A cysteine sits beside a tryptophan and a cluster of acidic side chains in the target, isopentenyl-diphosphate delta-isomerase from Clostridiaceae. A 76-residue minibinder reaches toward this pocket with its C-terminal tail, while its third and fourth helices lie against nearby loops. Every structure and binding outcome here comes from computation, not experiment.

Target sequence: MFVLEKIAVVNDKDEIVGYEEKMLVHEKGILHRAFSVVILNSNKEMLLQRRSLVKYHSPGEWTNACCSHQRENESIIEAAKRRIFEELGIEKIELEESFVFQYKCHFSNGLWENEIDHVFIARYEDYIEEFNEEEVEDVKWIELEELKNWIKDRPEDFTYWFKVLMREVEQREITFPR

Starting binder: QEELREFLERFDLEELRKRLAEGYDVEYIIEELRELLKASKGNPEAKYQVKRMLAEAYMYYYENNGGRFDSDFFIK

Computed backbone of the complex, before any changes:
């Protein structure tokens, strides 16, 4: 059964001013709150997911572990933990706030992303045994320098928002913890 | 595996489209396809076929419900 969910709409100061249907928000380019979770292990590897090949938005592209939106009646941390479980099957994970950035993009599929994106960093040491095959095509642990080279050599393999995230990490001189 | 393959020989994209045109409940079809996706674990060809049918069923639902579909299929 499909549930129409509303996500947090924000002003330029990241204050929630309402909740609107997710499709409407992206169709009209309404500024809304999003999150990105970056998951690392003790080997200096980042967990990537590859979006399902049949997704409408950015099919088959690689991105950080989890990106999504805050629903009504949940905190942004609760939303992040919920989606991490729903997409990757990770049940318990600690999230550390890192930084917040804003971006706006109009995609060729007609959708907008106009987002204040809250970036969280988390640690996880195991491989992903079972992920949601409807939403996720593949997962991969990748060493950070190899990732940077891959993005440089083949930027078309990655989602727009992941490339923005990685530029923000570089510009802000974020050091991922061990 | 053999039972899944035999089912998918009879139920493909054309059969899906036929059932949708005949007025079958698309939400029920989507739930059945989700179960088939679980059953297709370890079978990449079957998985791809089921995923294609799911994508088409989601597009049908979107188009026939006033564009009010809040699926992670459409958005990040």
């Amino acid at each position: 059964m499909f549930v129409l969910e509303k996500i947090a709409v924000v002003n330029d100061k990241d204050e929630i001013v309402g909740y609107e249907e997710k499709m409407l928000v992206h169709e009209k380019g309404i500024l809304h709150r999003a999150f990105s979770v970056v998951i690392l292990n003790s080997n200096k590897e980042m967990l990537l997911q590859r979006r399902s090949l049949v997704k409408y938005h950015s099919p088959g592209e690689w991105t950080n572990a989890c990106c999504s939106h805050q629903r009504e009646n949940e905190s942004i941390i609760e939303a992040a933990k919920r989606r991490i479980f729903e997409e990757l099957g990770i049940e318990k994970i600690e999230l550390e706030e890192s930084f917040v950035f804003q971006y706006k993009c109009h995609f060729s599929n007609g959708l907008w992303e106009n987002e204040i994106d809250h970036v969280f960093i988390a640690r996880y040491e195991d491989y992903i045994e079972e992920f949601n095959e409807e939403e996720v095509e593949d997962v991969k642990w990748i060493e950070l320098e190899e990732l940077k080279n891959w993005i440089k050599d083949r930027p078309e393999d990655f989602t727009y928002w992941f490339k923005v995230l990685m530029r923000e990490v570089e510009q802000r001189e974020i050091t991922f913890p061990r | 595996q053999e039972e899944l393959r035999e089912f998918l020989e009879r139920f493909d994209l054309e059969e899906l489209r036929k059932r949708l045109a005949e007025g079958y409940d698309v939400e029920y079809i989507i739930e059945e396809l989700r179960e088939l996706l679980k059953a297709s674990k370890g079978n990449p060809e079957a998985k791809y076929q089921v995923k294609r049918m799911l994508a088409e069923a989601y597009m049908y639902y979107y188009e026939n419900n006033g564009g009010r579909f809040d699926s992670d299929f459409f958005i990040k």

Edits are always to the binder. Each variant is built on and compared with the template, the best design so far.

## Variant 1

I30Y/R68F/D72W/K76I. I30 touches target F2, and R68 touches target L4. D72 forms salt bridges with target K22 and R83, while K76 lies against target C67 and W161 and pairs with E115 and D117.

The modelled interaction gets weaker, and the template stays. No reliable pose emerges. Losing the tail's charge pairs is a plausible cause, but the edits cannot be separated.

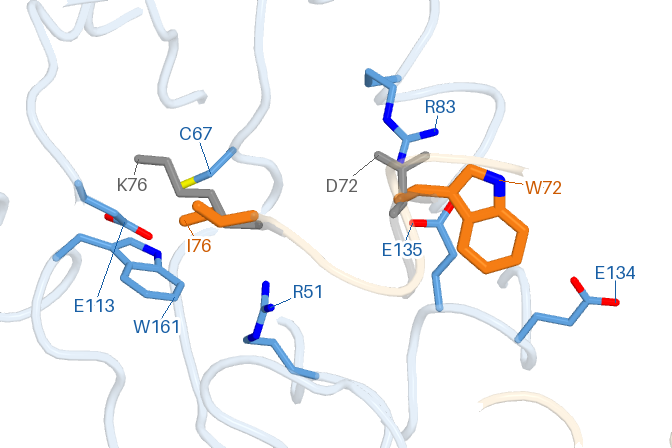
K76I and D72W, with old side chains in gray, new ones in orange, and target residues including C67, R83 and W161 in blue. Only one of the repeated predictions is pictured each time, with dashes for its possible hydrogen bonds; the text goes by what most predictions agree on, which may be fewer bonds.

## Variant 2

G67I/I75V. Both sit in the tail, where G67 grazes target M23 and I75 rests against target K22, M23 and H26.

The modelled interaction is essentially unchanged, so neither edit is kept. I67 reaches target L4, and V75 retains its neighbours while adding a backbone hydrogen bond to target R51. The smaller branched side chain seems tolerated.

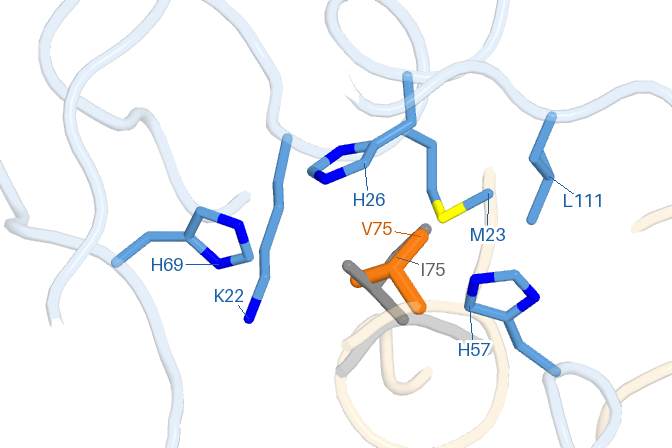
I75V near target K22, M23, H26 and H69.

## Variant 3

I30A/F69L/D70Q/F74V. I30 and F69 touch target F2. D70 pairs with target K22 and hydrogen-bonds to the backbone of target E5, and F74 covers target M23 and Y56.

This set weakens the modelled interaction and is dropped. The binder cannot be placed with confidence. Smaller hydrophobic side chains and the missing charge could both contribute.

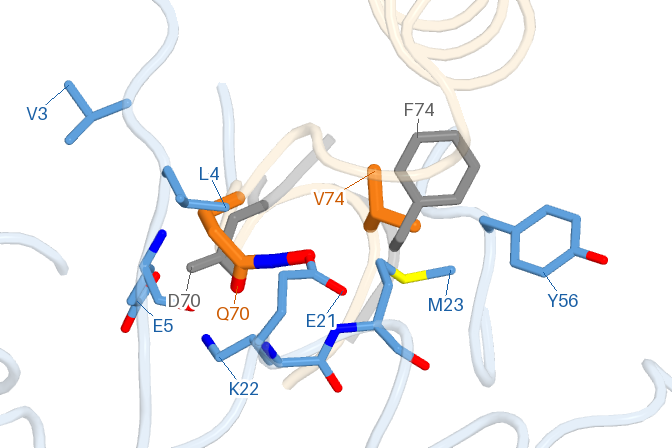
D70Q and F74V with target E5, K22, M23 and Y56.

## Variant 4

R34E/I75V. R34, on helix 3, forms a salt bridge with target E134. I75 touches target K22, M23 and H26.

The modelled interaction comes out weaker, leaving the template in place. The pose is uncertain. Since V75 is tolerated in variant 2, suspicion falls on R34E, which would set one negative charge against another.

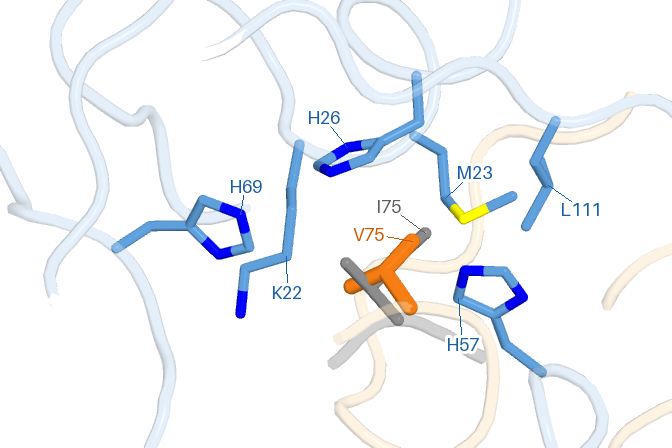
I75V among target K22, M23, H26 and L111.

## Variant 5

Y58K/R68Y. Y58, on helix 4, touches target F2 and hydrogen-bonds to target E134. R68 lies against target L4.

The modelled interaction gets stronger, and this becomes the template. K58 forms a salt bridge with E134, and Y68 spans target L4 and E21. A positive charge probably suits the acidic loop around E134, although the new ring may share the credit.

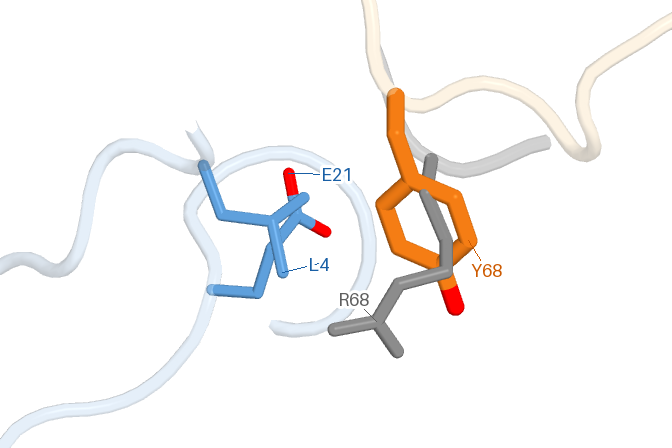
R68Y beside target L4 and E21.

## Variant 6

L54V/F73H. L54, on helix 4, leans on target E134. F73, in the tail, touches target K55 and Y56 and bonds to Y56 backbone to backbone.

The result is a weaker modelled interaction, and both edits are discarded. V54 hardly reaches E134, and H73 keeps the backbone bond but loses its packing against Y56. Reduced surface contact at either position could explain it.

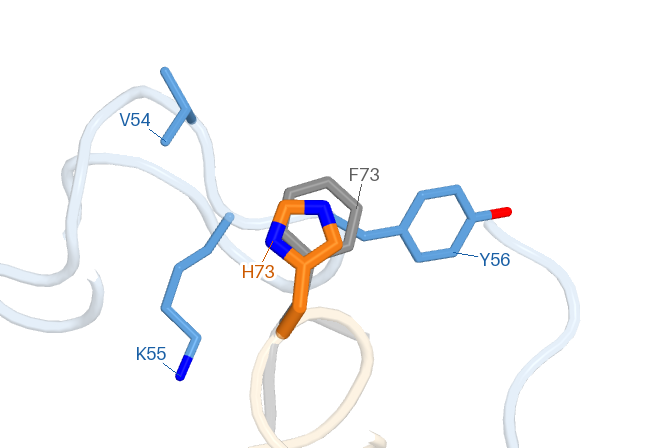
F73H with target V54, K55 and Y56.

## Variant 7

E27M/L54R/I75Q/K76N. E27, on helix 3, touches target F2, and L54 touches target E134. I75 nestles among target K22, M23, H26 and L111, and K76 pairs with target E115 and D117.

Here the modelled interaction gets far weaker, and the template stands. There is no dependable pose to inspect. Asparagine lacks lysine's reach and charge, and glutamine makes a hydrophobic contact polar, so the tail edits are reasonable suspects.

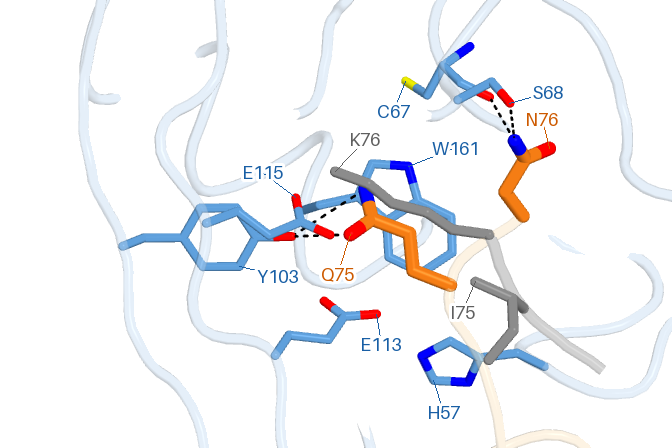
K76N and I75Q near target C67, E113, E115 and W161.

## Variant 8

E27F/K41R/K76I. E27 rests on target F2, K41 pairs with target E130 from the loop after helix 3, and K76 occupies the acidic pocket.

The modelled interaction weakens, so nothing carries forward. The binder's placement is unresolved. Isoleucine cannot balance target E115 and D117, which fits the earlier K76 replacements without proving the cause.

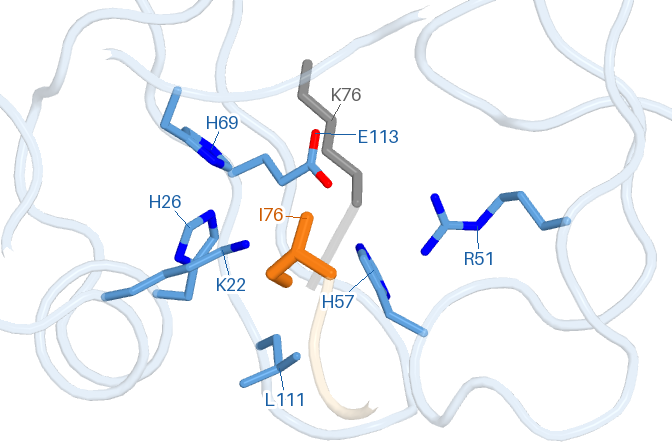
K76I with target R51, H57, H69 and E113.

## Variant 9

K47R/L54F. On helix 4, K47 forms a salt bridge with target E133, and L54 touches target E134.

The pair gives a weaker modelled interaction and is set aside. Without a trustworthy pose, contacts offer no explanation. Arginine preserves the charge, but both replacements are bulkier and may fit poorly.

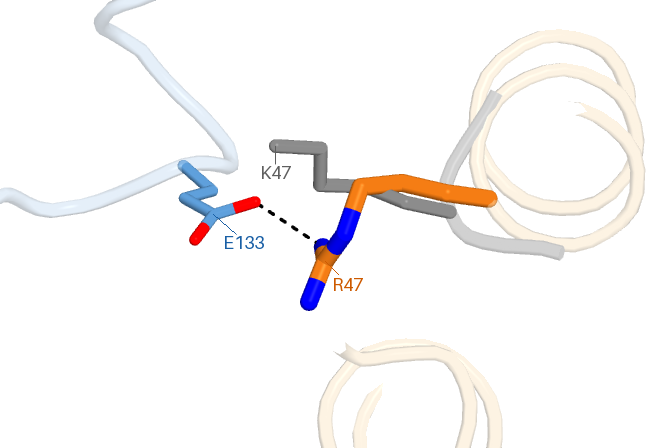
K47R next to target E133.

## Variant 10

K41R/K51A. K41 pairs with target E130. K51, on helix 4, touches target V54, bonds to the backbone of target E133 and pairs with target E137.

The modelled interaction strengthens, and both edits enter the template. R41 keeps the salt bridge and adds packing against E130, while A51 retains only the V54 contact. Arginine may supply the gain, or lysine at 51 may cost more in crowding and lost hydration than its bonds repay.

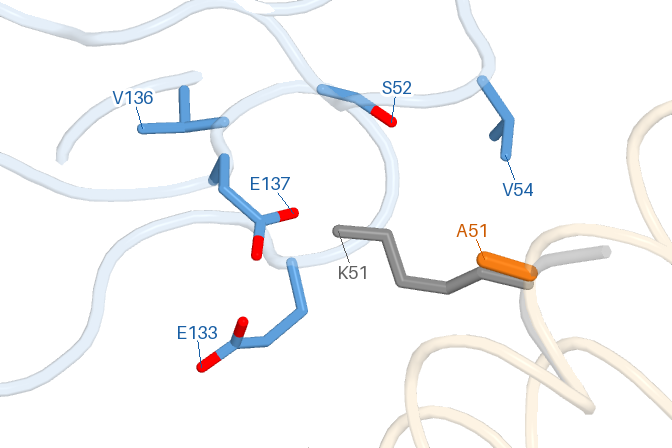
K51A among target V54, E133 and E137.

## Variant 11

R52I/A55R/D72N/I75V. On helix 4, R52 skims target V54 and A55 rests on it. D72 pairs with target K22 and R83 but sits near the target's acidic E5 and E135. I75 touches target K22, M23, H26 and L111.

A stronger modelled interaction makes this the template. I52 has no persistent partner, whereas R55 bonds to the backbone of target L53 and reaches target P59. N72 hydrogen-bonds to K22, and V75 gains contact with target H69 and a backbone bond to target R51. Longer reach at 55 and less repulsion at 72 are both plausible contributors.

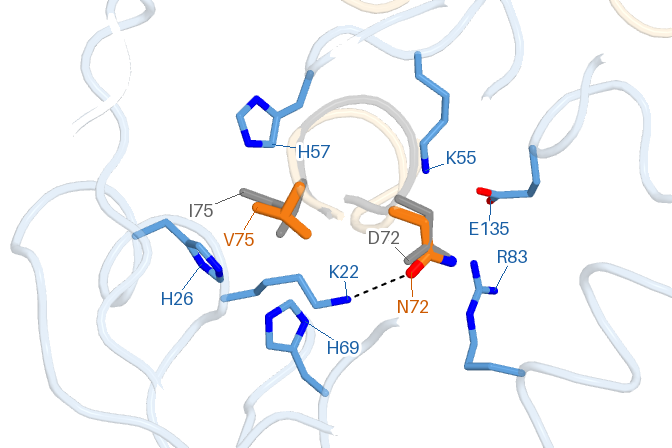
I75V and D72N with target K22, H26, H69, R83 and E135.

## Variant 12

R34K/A51K. R34 pairs with target E134, and A51 now touches target L53.

The modelled interaction gets weaker, and the template is retained. K34 preserves the salt bridge, and K51 pairs with target E133 and E137, so the new contacts do not explain the loss. Elsewhere, binder K47 loses E137 and binder L54 loses E134. Together with variant 10, this suggests that lysine at 51 competes with its neighbours.

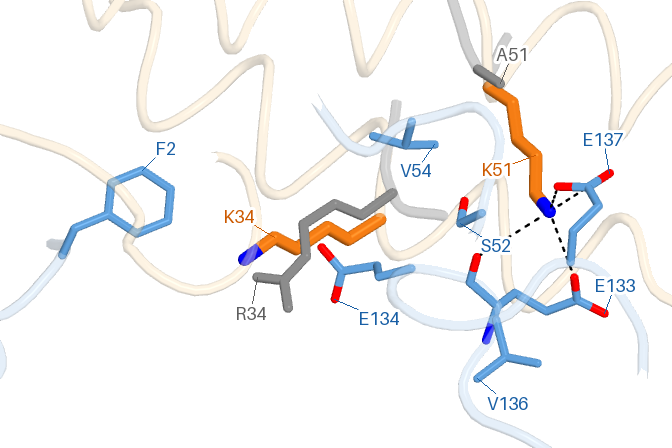
A51K and R34K near target V54, E133, E134 and E137.

## Variant 13

R19M/R55A/N72S. R19, on helix 2, has no lasting target contact. R55 engages target L53, V54 and P59, and N72 engages target K22, K55 and R83.

These edits weaken the modelled interaction and are not kept. M19 remains unengaged, and A55 touches only V54. S72 gains a hydrogen bond to target E135 but gives up K22 and R83. Shortening either interface side chain probably sacrifices useful contact.

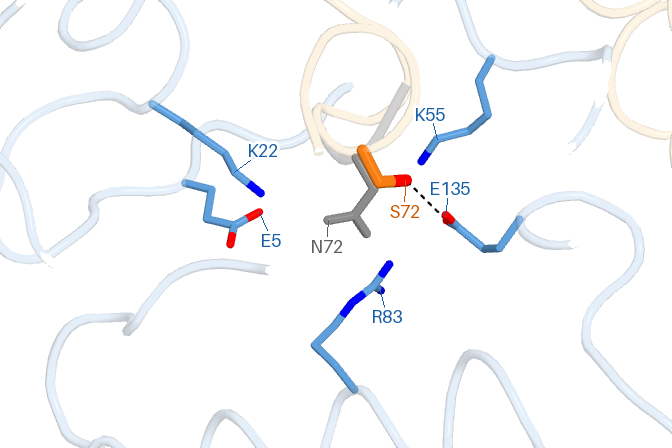
N72S with target K22, K55, R83 and E135.

## Variant 14

R41Y/Y48F/N72H. R41 now pairs with target E133. Y48, on helix 4, touches target L53, and N72 bonds to target K22 and K55.

The template holds, as the modelled interaction is weaker. Y41 scarcely meets E133, while F48 keeps L53. H72 adds a hydrogen bond to target R83, but binder V75 loses its bond to target R51. The missing charge at 41 or a shifted tail may be responsible.

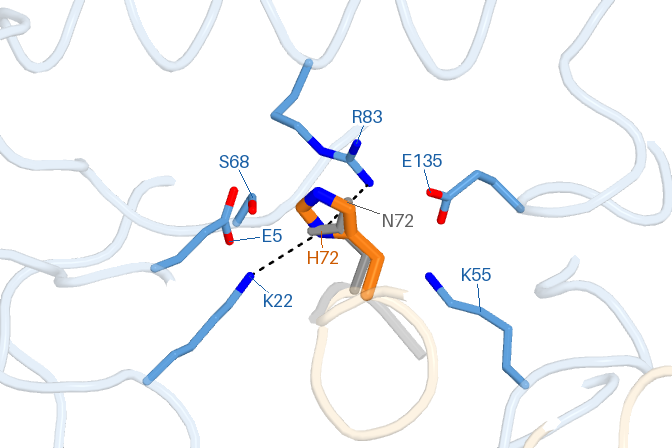
N72H among target K22, K55, R83 and E135.

## Variant 15

Y28E/F69P/S71P. Y28, on helix 3, has no regular target partner. In the tail, F69 just brushes target F2, and S71 bonds to target E5 and touches target K22.

The modelled interaction grows stronger, and all three edits are adopted. E28 stays unengaged, P69 still brushes F2, and P71 only touches E5. Contacts do not account for the gain, though prolines may restrict the tail to a suitable shape.

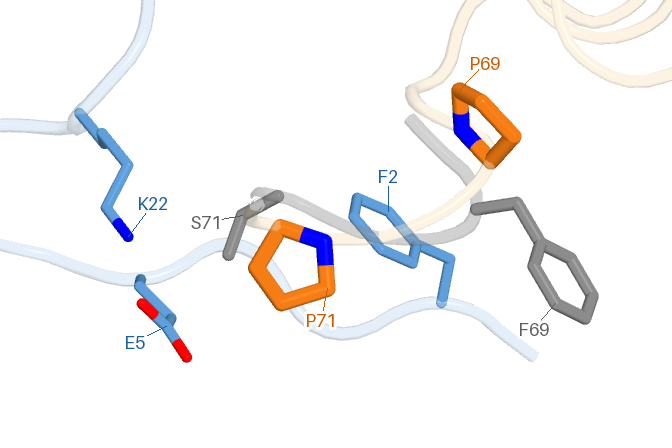
S71P and F69P beside target F2, E5 and K22.

## Variant 16

D12S/Y48R/Q49E/M53I. Y48 rests against target L53. D12, in a loop, and Q49 and M53, on helix 4, make no sustained target contact.

With these edits the modelled interaction gets stronger, giving a new template. R48 keeps L53 and forms a salt bridge with target E137, despite the nearby positive charge of target R50, while binder K47 loses its bridge to E137. As the only edited residue steadily touching the target, R48 is the likeliest contributor, though it is not tested alone.

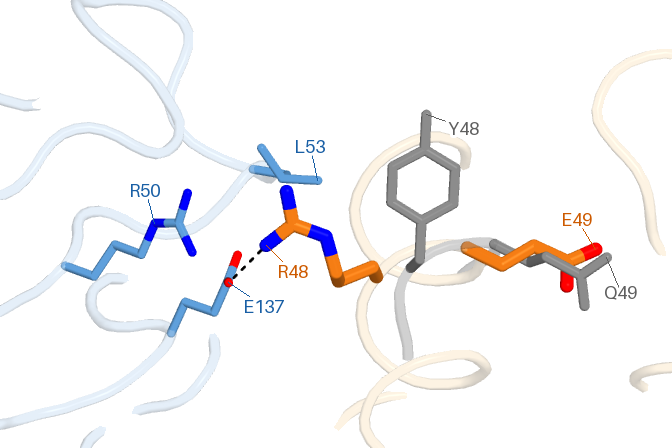
Y48R and Q49E with target R50, L53 and E137.

## Variant 17

K47H/A51M/P71F. K47 pairs with target E133, and A51 touches target L53 and V54. P71 now meets target F2 and bonds through its backbone to target K22.

The modelled interaction becomes much weaker, and the edits are rejected. H47 offers E133 only a hydrogen bond, M51 touches target V54 and E134, and F71 has no stable partner. Lost charge, added bulk at 51 and a looser tail could all play a part.

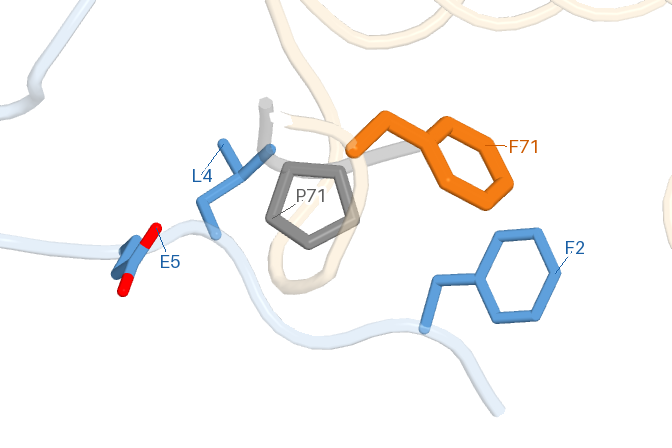
P71F near target F2, L4 and E5.

## Variant 18

R34N/M59W/V75W/K76S. R34 pairs with target E134, and M59, on helix 4, touches target Y56. V75 sits against target K22, H26 and H69, and K76 pairs with target E115 and D117.

A far weaker modelled interaction leaves the template unchanged. Both tryptophans find packing, but W75 lacks valine's backbone bonds. N34 disengages, and S76 only skirts target R51, C67 and S68. The lost salt bridges probably matter most, in line with earlier variants.

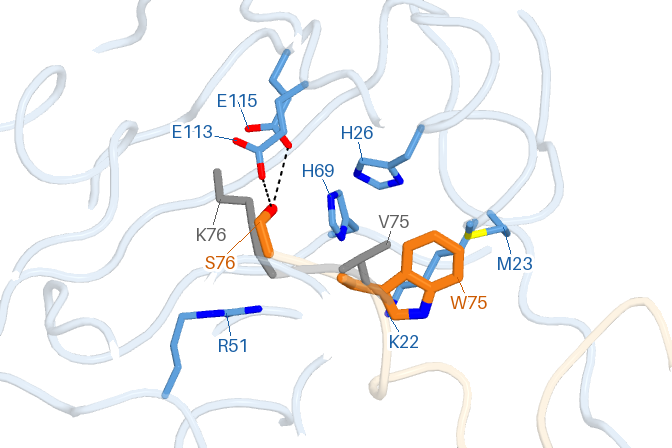
K76S and V75W with target H26, R51, H69, E113 and E115.

## The resulting design

The best design overall is variant 16, which accumulates the edits of variants 5, 10, 11, 15 and 16. Its modelled interaction is far stronger than the starting binder's, and its interface is predicted with confidence.

Final binder: QEELREFLERFSLEELRKRLAEGYDVEEIIEELRELLKASRGNPEAKREVAIILREAKMYYYENNGGYPDPNFFVK

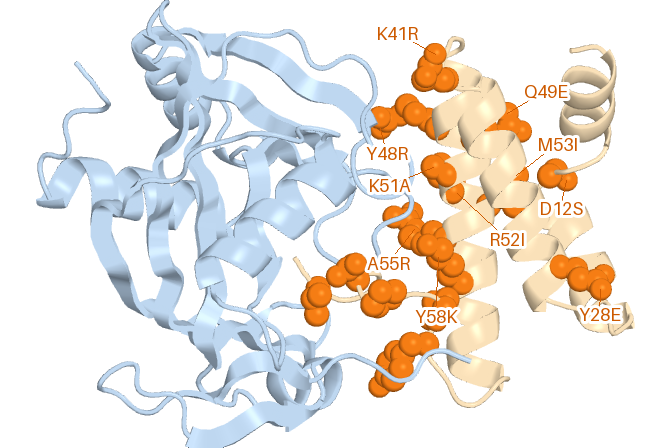
The final complex, with the target in pale blue, the binder in pale orange, and side chains that differ from the start as orange spheres.

## What the predictions favor

Every variant combines edits, so preferences at single positions are inferences. In the binder's tail, the predictions favor lysine at 76, long enough to reach target E115 and D117, and a branched hydrophobic residue at 75. They also favor phenylalanines at 73 and 74 against target Y56, neutral asparagine at 72 amid mixed charges, prolines at 69 and 71, and tyrosine at 68.

Along the helices and their connecting loop, the predictions favor positive side chains facing target E130, E133, E134 and E137: arginine at 34, 41 and 48, and lysine at 47 and 58. Around target L53 and V54, they prefer the binder's small A51, medium-sized L54 and long R55.

The changes to avoid are those that accompany weaker modelled interactions: removing the positive charge at 34, 41, 47 or 76, enlarging 51, replacing leucine at 54, or putting large aromatic residues at 71, 72 or 75. An added salt bridge appears worthwhile only if it outweighs the contacts it displaces.